# Mutating a minibinder against a Bacteroidota four-helix bundle protein

The target was a four-helix bundle protein from Bacteroidota, and the sequence used may represent a single domain of it.

Target sequence: MSKIESFEDLTVYQNGLQLAIDLYKKLAHSKEYSLKDQIFRSAVSIPSNIAEGFEREYNKEFIRFLRIVKGSSGELRTQIYIAEGIGIIEKETAMELVSKCKHISSMLRNLIKTRTERFRD

The site was a mostly helical surface with a hydrophobic middle and polar edges. A 71-residue minibinder lay against it with two helices.

Starting binder sequence: SFMLRGLKTLLRLAKAMKKMIERKLKRLQDDGDADPADIERAKAMLKRAKRQIAELKQLIKEQKEEDAANQ

Predicted structure:
């Protein structure tokens, strides 16, 4: 079992980083520049805001940033649905990416619950 | 471009993660009481981080070529 000594130890951070990489790879060839830009903004914000919230060192601040990240995860999931709907992502690929977004959202929900219940500011 | 900036940000994050994992692995290996499962997990995380860095470097190279071609 890994000890959580830094934000890099958080599974949600690691998975968020990989999801952003996967999206850049899957969308590298798309000419839908506006949607692609929106997707990348949402994707990069996930690991970036987890890191920022953790480094603030106040539990309430970390929870606030985790809620922002959960919003970005939902936004990204919606953007992936749109990308599939207009044909720039295949259905199977979109389903895989959506599943990863849902997993990140679930991890965020559990982490927020843990932080709220175990660490009273 | 924004896309290139985003990729460079991800590369910085992946490199920072690799460094942190390296420090953790060294501490675990130096600790006589370390759980072997923790050592194996840290090794797997390090391998993943190295792969991510390689992927990002390739994506950055490709994005620079695309940006140049679009002038």
């Amino acid at each position: 079992m890994s000890k959580i000594e830094s934000f890099e130890d958080l599974t949600v951070y690691q998975n968020g980083l990989q999801l952003a990489i996967d999206l850049y790879k899957k969308l590298a060839h798309s000419k839908e520049y506006s949607l692609k830009d929106q997707i990348f903004r949402s994707a990069v914000s996930i690991p970036s805001n987890i890191a920022e919230g953790f480094e603030r060192e106040y539990n309430k601040e970390f929870i606030r940033f985790l809620r922002i990240v959960k919003g970005s995860s939902g936004e990204l999931r919606t953007q992936i649905y749109i990308a599939e709907g207009i044909g720039i992502i295949e259905k199977e690929t979109a389903m895989e990416l959506v599943s990863k977004c849902k997993h990140i959202s679930s991890m965020l929900r559990n982490l927020i619950k843990t932080r709220t219940e175990r660490f009273r500011d | 471009s924004f896309m290139l900036r985003g990729l460079k940000t991800l590369l910085r994050l992946a490199k920072a993660m690799k460094k942190m994992i390296e420090r953790k692995l060294k501490r675990l290996q130096d600790d006589g009481d370390a759980d072997p499962a923790d050592i194996e997990r840290a090794k797997a995380m390090l391998k993943r981080a190295k792969r991510q860095i390689a992927e990002l470097k390739q994506l950055i190279k490709e994005q620079k070529e695309e940006d140049a071609a679009n002038q």

Binder helix 1 covered the hydrophobic middle, where its F2, M3, L7, L10, L13 and M17 met a surface that included target Y13, L17, A20, Y24, F40, V44 and P47. Farther along, binder M20, K24 and R27 reached an acidic patch formed by target E5, E8 and D9. From helix 2, binder R48, Q52, E55, L56 and L59 followed target N15, Q18, I21 and K25.

All structures and mutational effects came from computation, with nothing measured experimentally. Every mutation was in the binder, and each mutant was built on and compared with the template, meaning the best design up to that point.

## E55->R and L56->Q

The mutant carrying E55->R and L56->Q scored far below the starting template. Both helix 2 residues had rested on target I21, and binder E55 had formed a salt bridge with target K25. The mutant could not be placed reliably, but a positive charge facing lysine and a polar amide facing isoleucine were both plausible liabilities.

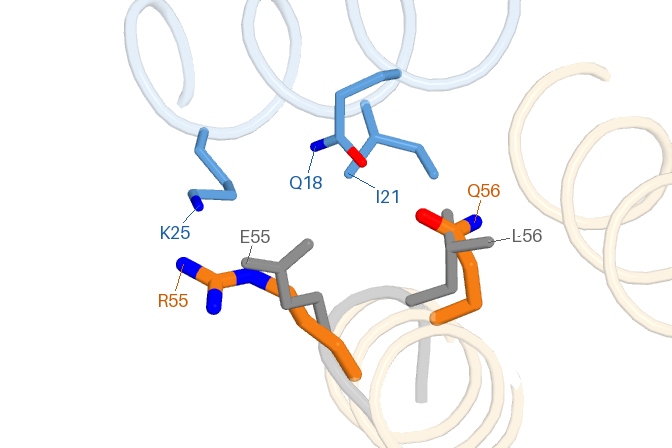
E55->R and L56->Q beside target Q18, I21 and K25, with old side chains in gray, new ones in orange and target residues in blue. Only one of the repeated predictions is pictured each time, with dashes for its possible hydrogen bonds; a bond that most other predictions lack is treated as absent in the text.

## L56->F and L59->K

With L56->F and L59->K, the modelled interaction became much weaker. The leucines had lain against target I21 and K25, respectively, and no dependable structure showed their replacements. Phenylalanine may have been too bulky, or the new lysine may have been repelled by target K25.

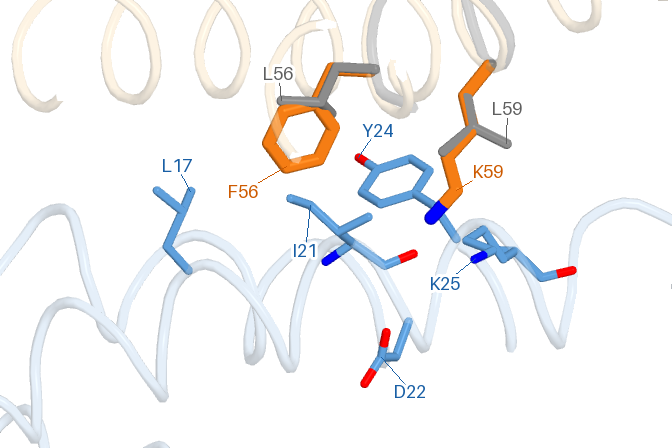
L56->F and L59->K, overlaid on the template's pose, near target L17, I21, D22, Y24 and K25.

## A14->M, R48->L and E55->W

Together, A14->M, R48->L and E55->W were expected to hurt. Binder A14 had only grazed target L17, while binder R48 had hydrogen-bonded to target N15 and binder E55 had paired with target K25. The new arrangement was uncertain, although leucine could not supply that side-chain hydrogen bond, nor tryptophan that salt bridge.

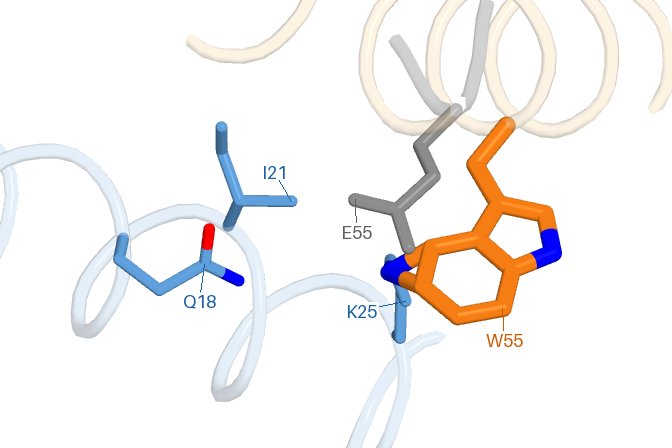
E55->W beside target Q18, I21 and K25.

## D38->S and R48->T

D38->S with R48->T scored about level with the template and was not kept. Serine gave up a faint contact with target S2, and threonine brushed target Q18 in place of the hydrogen bond to target N15. Packing against target K25 passed from binder L59 to binder E55. The bond to target N15 therefore seemed dispensable here.

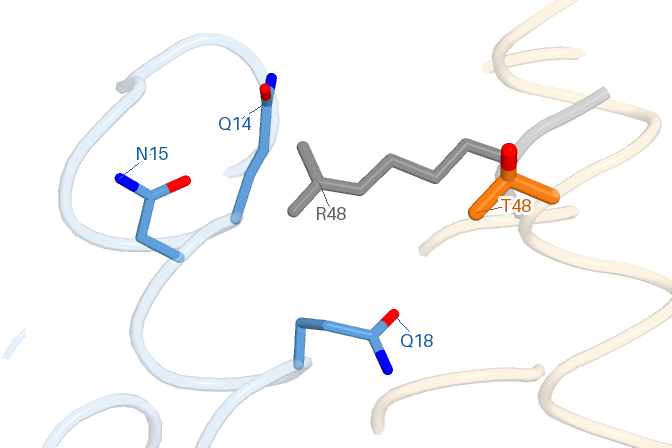
R48->T near target Q14, N15 and Q18.

## Q52->T

Q52->T left the modelled interaction essentially unchanged, so the template stayed. Glutamine had hydrogen-bonded to target Q18 and leaned on I21, whereas the shorter threonine scarcely reached I21. Contacts were also traded elsewhere, and a new hydrogen bond from binder Q63 to target Y24 may have offset the loss.

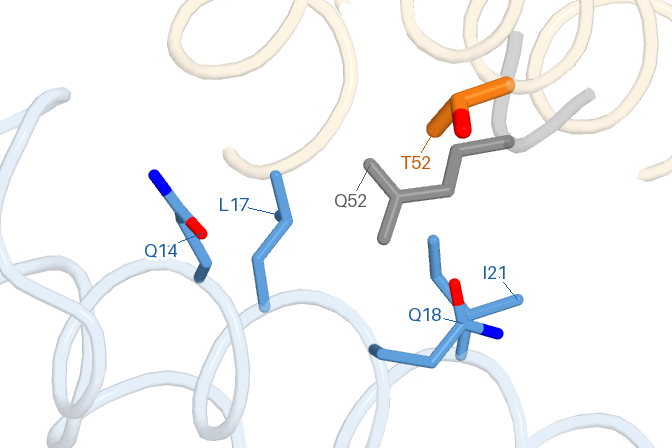
Q52->T among target Q14, L17, Q18 and I21.

## M20->R and M45->Q

The mutant with M20->R and M45->Q scored above the template and replaced it. Binder M20 had simply rested against target E8. Arginine kept that contact, formed a salt bridge with the same glutamate, and both touched and hydrogen-bonded to target S6. Binder position 45 stayed marginal, while binder R48 settled against target Q14. A positive charge at the acidic patch was the likelier source of the gain, although neither mutation was tested alone.

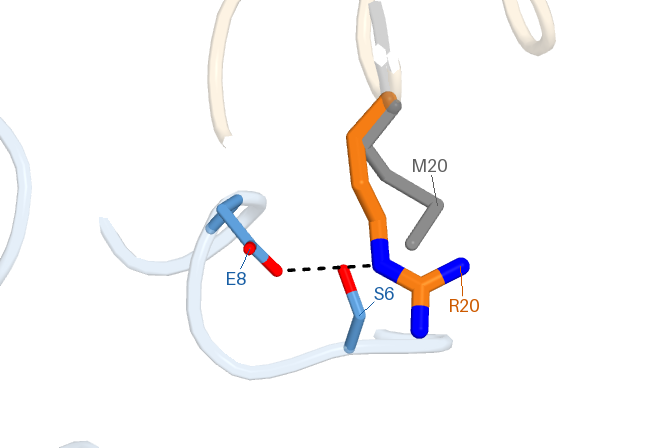
M20->R beside target S6 and E8.

## L7->S, R20->L and L59->K

Combining L7->S, R20->L and L59->K weakened the modelled interaction greatly. No trustworthy pose emerged, but each mutation had a possible cost. Serine offered little to cover target Y24, leucine could not keep the salt bridge to target E8, and lysine brought a like charge toward target K25.

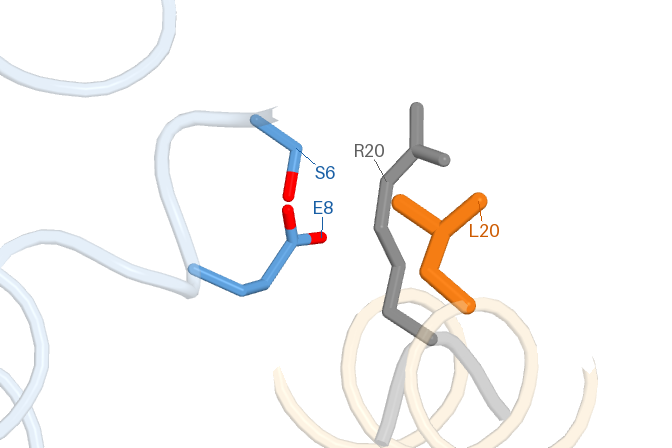
R20->L beside target S6 and E8.

## R51->K

R51->K was expected neither to help nor to hurt, and it was not adopted. Neither side chain made lasting contact with the target from this helix 2 position. Exchanging one positive residue for another outside the interface presumably left little to disturb.

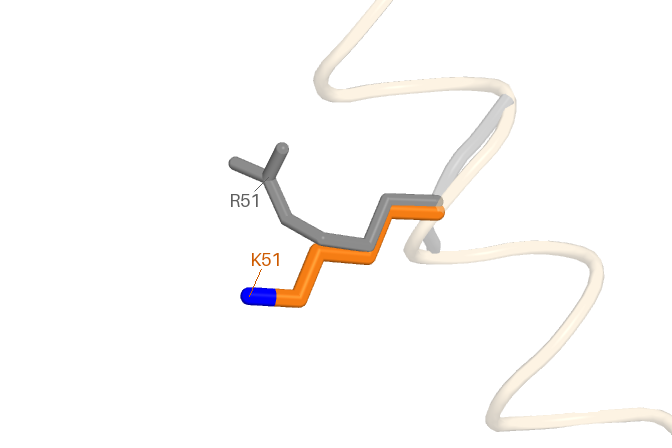
R51->K, with no target residue near enough to be drawn.

## A14->E and L59->R

The pair A14->E and L59->R scored below the template. Binder A14 had sat just within reach of target L17, and binder L59 had lain along target K25. Without a reliable mutant structure, the causes could only be inferred: a carboxylate beside a hydrophobic side chain, an arginine beside a lysine, or both.

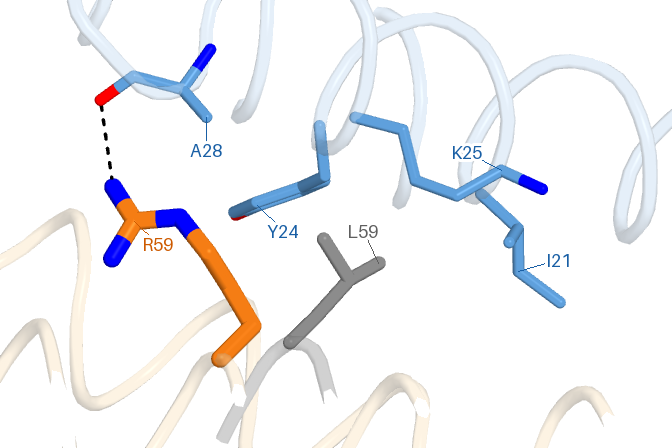
L59->R near target I21, Y24, K25 and A28.

## L7->R, L56->D and L59->F

L7->R, L56->D and L59->F were together expected to hurt severely. These leucines had covered target Y24, I21 and K25, respectively, and the mutant's placement was unresolved. Burying a charge without a partner is costly because it must shed water, which may have counted against the arginine and aspartate. The effect of phenylalanine could not be separated from theirs.

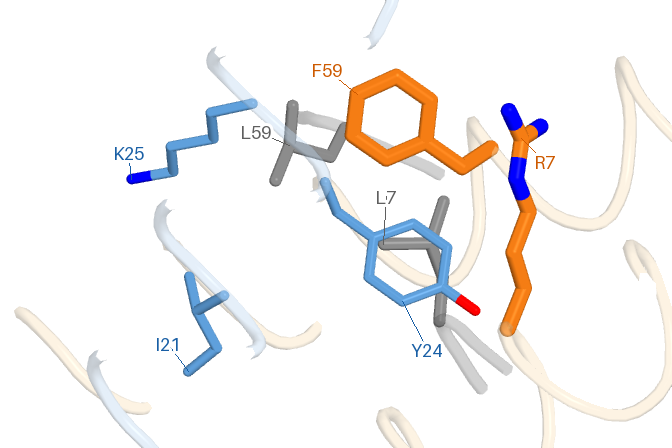
L7->R and L59->F near target I21, Y24 and K25.

## G6->L, M17->V and K24->R

With G6->L, M17->V and K24->R, the modelled interaction grew stronger, and this mutant became the template. Binder G6 had hardly reached target Y24, whereas leucine packed against target F40. Valine retained methionine's contacts with target E8 and Y13 but exchanged target L17 for Q14. Binder position 24 lost its salt bridge to target D9, which paired with binder R20 instead.

Leucine supplies hydrophobic surface and favors a helix more than glycine does, so it plausibly contributed. The gain came even though binder L10 drew away from target L17 and Y24.

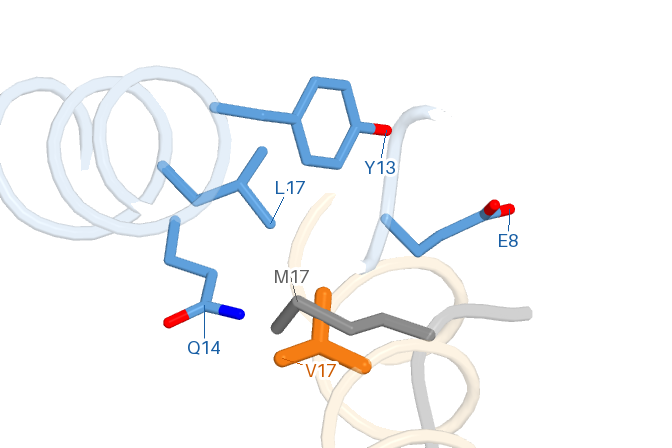
M17->V among target E8, Y13, Q14 and L17.

## L13->I

The single mutation L13->I scored far below the template. Leucine had packed against target L17, and the isoleucine mutant could not be positioned with confidence. The two residues are isomers, but isoleucine branches next to the backbone and suits a helix less well. Shape therefore appeared to matter here beyond hydrophobicity.

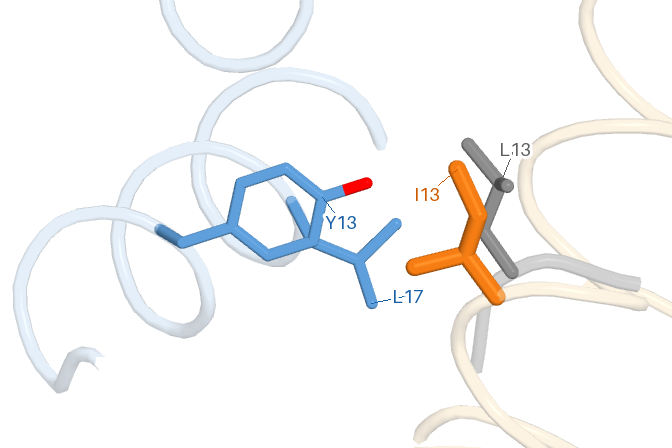
L13->I beside target Y13 and L17.

## L13->I, R20->W and R24->K

When L13->I was joined by R20->W and R24->K, the modelled interaction was much weaker than the template's. Isoleucine now met target Y13 and L17, and lysine skimmed target D9 from a previously unengaged position. Tryptophan still lay against target S6 and E8 but lacked arginine's salt bridges to target E5 and D9. That loss may have mattered, although L13->I alone had already produced a large drop.

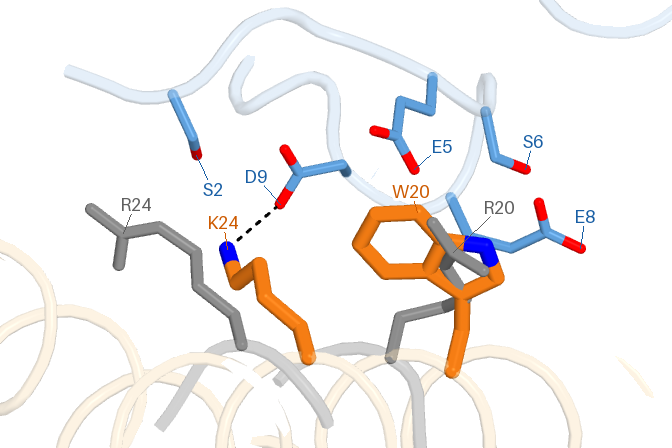
R20->W and R24->K near target S2, E5, S6, E8 and D9.

## L6->V

On its own, L6->V was expected to hurt. Leucine had packed against target F40, while valine only grazed F40 and V44. New contacts elsewhere, with target D37 and Q18, did not compensate. Together with the marginal contact of the original glycine, this suggested that binder position 6 needed enough length to reach the hydrophobic surface.

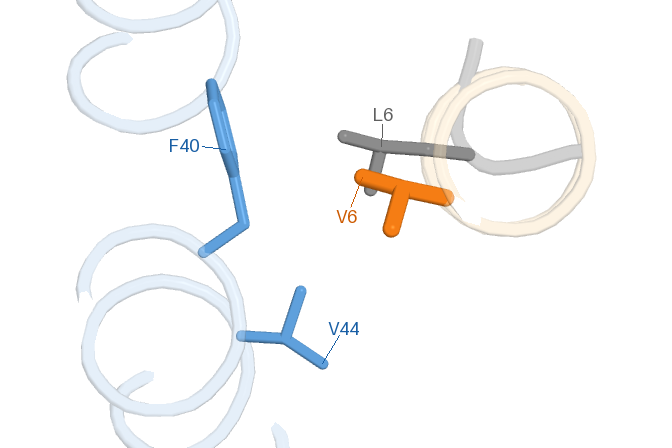
L6->V facing target F40 and V44.

## L13->F

The L13->F mutant scored below the template. Both side chains rested on target L17, so the contacts did not explain the difference. As with isoleucine, a hydrophobic replacement was not enough, which pointed to a preference for leucine's particular shape.

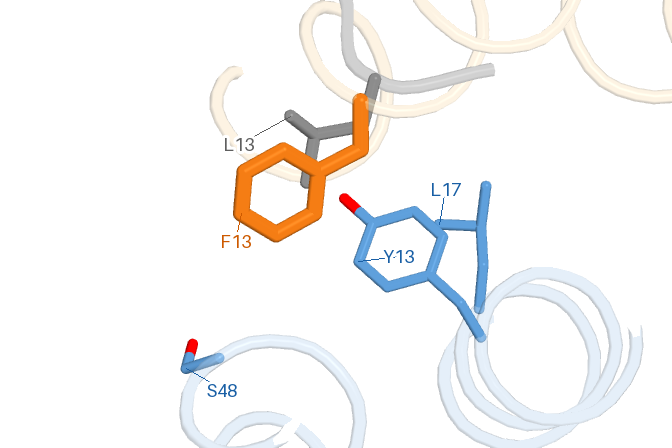
L13->F among target Y13, L17 and S48.

## L10->I and Q52->N

L10->I with Q52->N weakened the modelled interaction. Binder position 10 moved from target A20 to I21 and Y24, while asparagine preserved glutamine's hydrogen bond to target Q18 and its contact with I21. Binder L6 gained target V44, and binder L59 lost target K25. Altered hydrophobic packing was a possible cause, but neither mutation could be singled out.

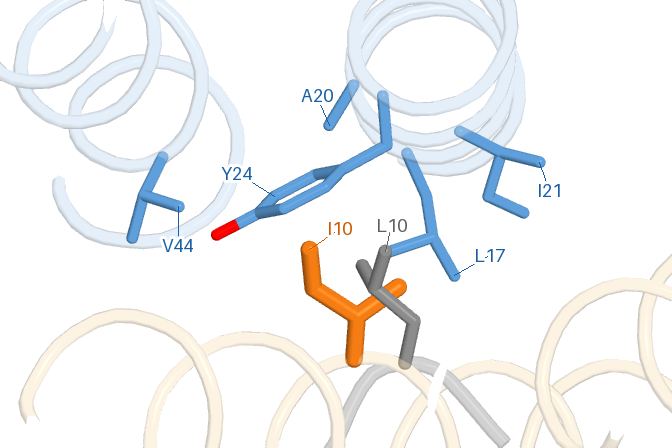
L10->I among target L17, A20, I21, Y24 and V44.

## T9->R

T9->R scored far above the template and was carried forward. Threonine had made no persistent contact, and arginine itself only brushed target V44, but the whole binder shifted. Binder F2 gained target D37 and R41, and binder L6 gained target V44. In exchange, binder L10, L13 and V17 left target A20, L17 and E8, respectively.

In the new pose, binder L13 sat among target Y13, P47, S48 and A51, and binder R24 and Q45 hydrogen-bonded to the target's backbone. Arginine's own contact did not explain so large a gain, which probably arose indirectly through this repositioning.

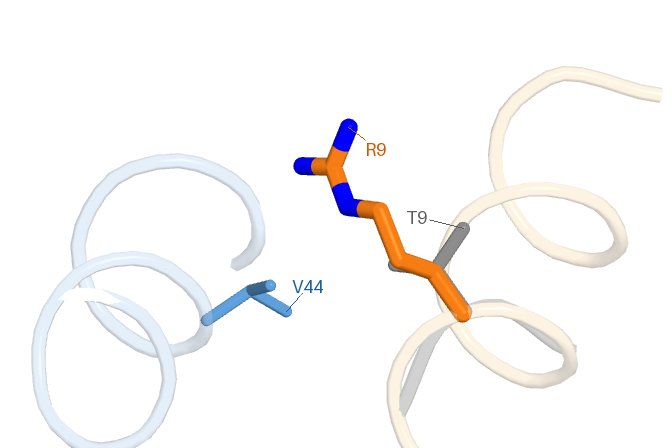
T9->R near target V44, with the previous binder overlaid on the new pose.

## F2->L and Q45->M

F2->L and Q45->M made no appreciable difference to the modelled interaction and were not retained. Leucine kept target D37 but lost target R41, which binder L6 picked up. Methionine gave up glutamine's hydrogen bonds to target T11 and the backbone of F7, yet packed against target F7, L10 and T11 and preserved the backbone hydrogen bond to target Q14. Packing may have substituted for polar bonding.

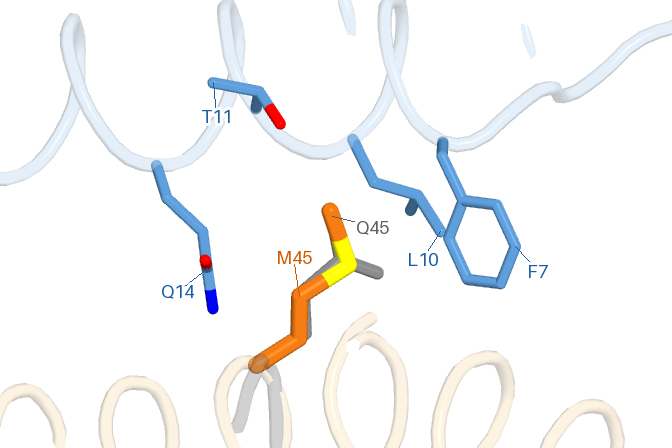
Q45->M beside target F7, L10, T11 and Q14.

## F2->I, V17->A and R24->K

The mutant bearing F2->I, V17->A and R24->K scored about the same as the template, which remained in place. Isoleucine kept target D37 but lost R41, and alanine kept target Y13 but lost F54. Lysine still touched target F7 and hydrogen-bonded to the backbone of target E5. Binder L13 lost packing, perhaps offset by its new backbone hydrogen bond to target Y13 and by added contacts from binder L6 and L10.

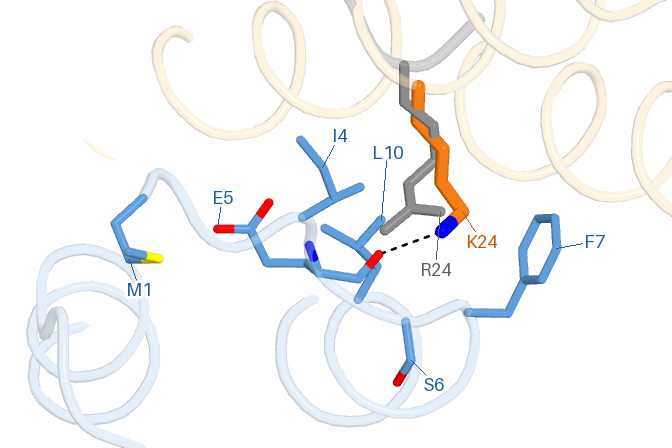
R24->K near target M1, I4, E5, S6, F7 and L10.

## The resulting design

The best design was the template established by T9->R, and it scored far above the start. It carried G6->L, T9->R, M17->V, M20->R, K24->R and M45->Q, and its interface was predicted with confidence.

Final binder sequence: SFMLRLLKRLLRLAKAVKKRIERRLKRLQDDGDADPADIERAKAQLKRAKRQIAELKQLIKEQKEEDAANQ

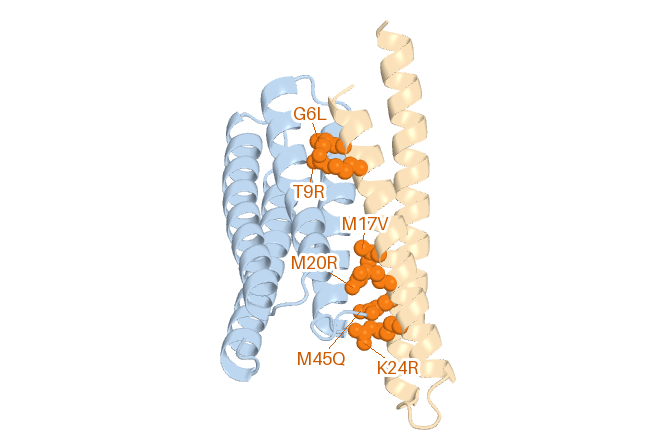
The final complex, with the target in pale blue, the binder in pale orange and side chains that differ from the start as orange spheres.

## What the predictions favored

The predictions favored a hydrophobic face on binder helix 1, where M3, L6, L7, L10 and L13 covered target Y13, L17, Y24, F40, V44 and P47. Single mutations showed that leucine was preferred to valine at binder position 6, and to isoleucine or phenylalanine at position 13. Arginine at binder position 9 gave the clearest isolated gain, apparently by changing the pose.

At the edges, the models favored complementary charge. Binder R20 ended up paired with target E5 and E55, and the binder's own E55 with target K25. Nearby, binder L56 and L59 extended the hydrophobic cover over target L17, I21 and Y24. Binder positions 2, 17, 24, 38, 45, 48, 51 and 52 each tolerated at least one substitution.

The predictions argued against polar or charged residues at binder positions 7 and 56, larger residues at 14, hydrophobic residues at 20, and positive charges facing target K25, although this evidence came from combined mutations. Overall, they favored well-fitted leucines across the target's hydrophobic middle, bordered by charges opposite to the target's own.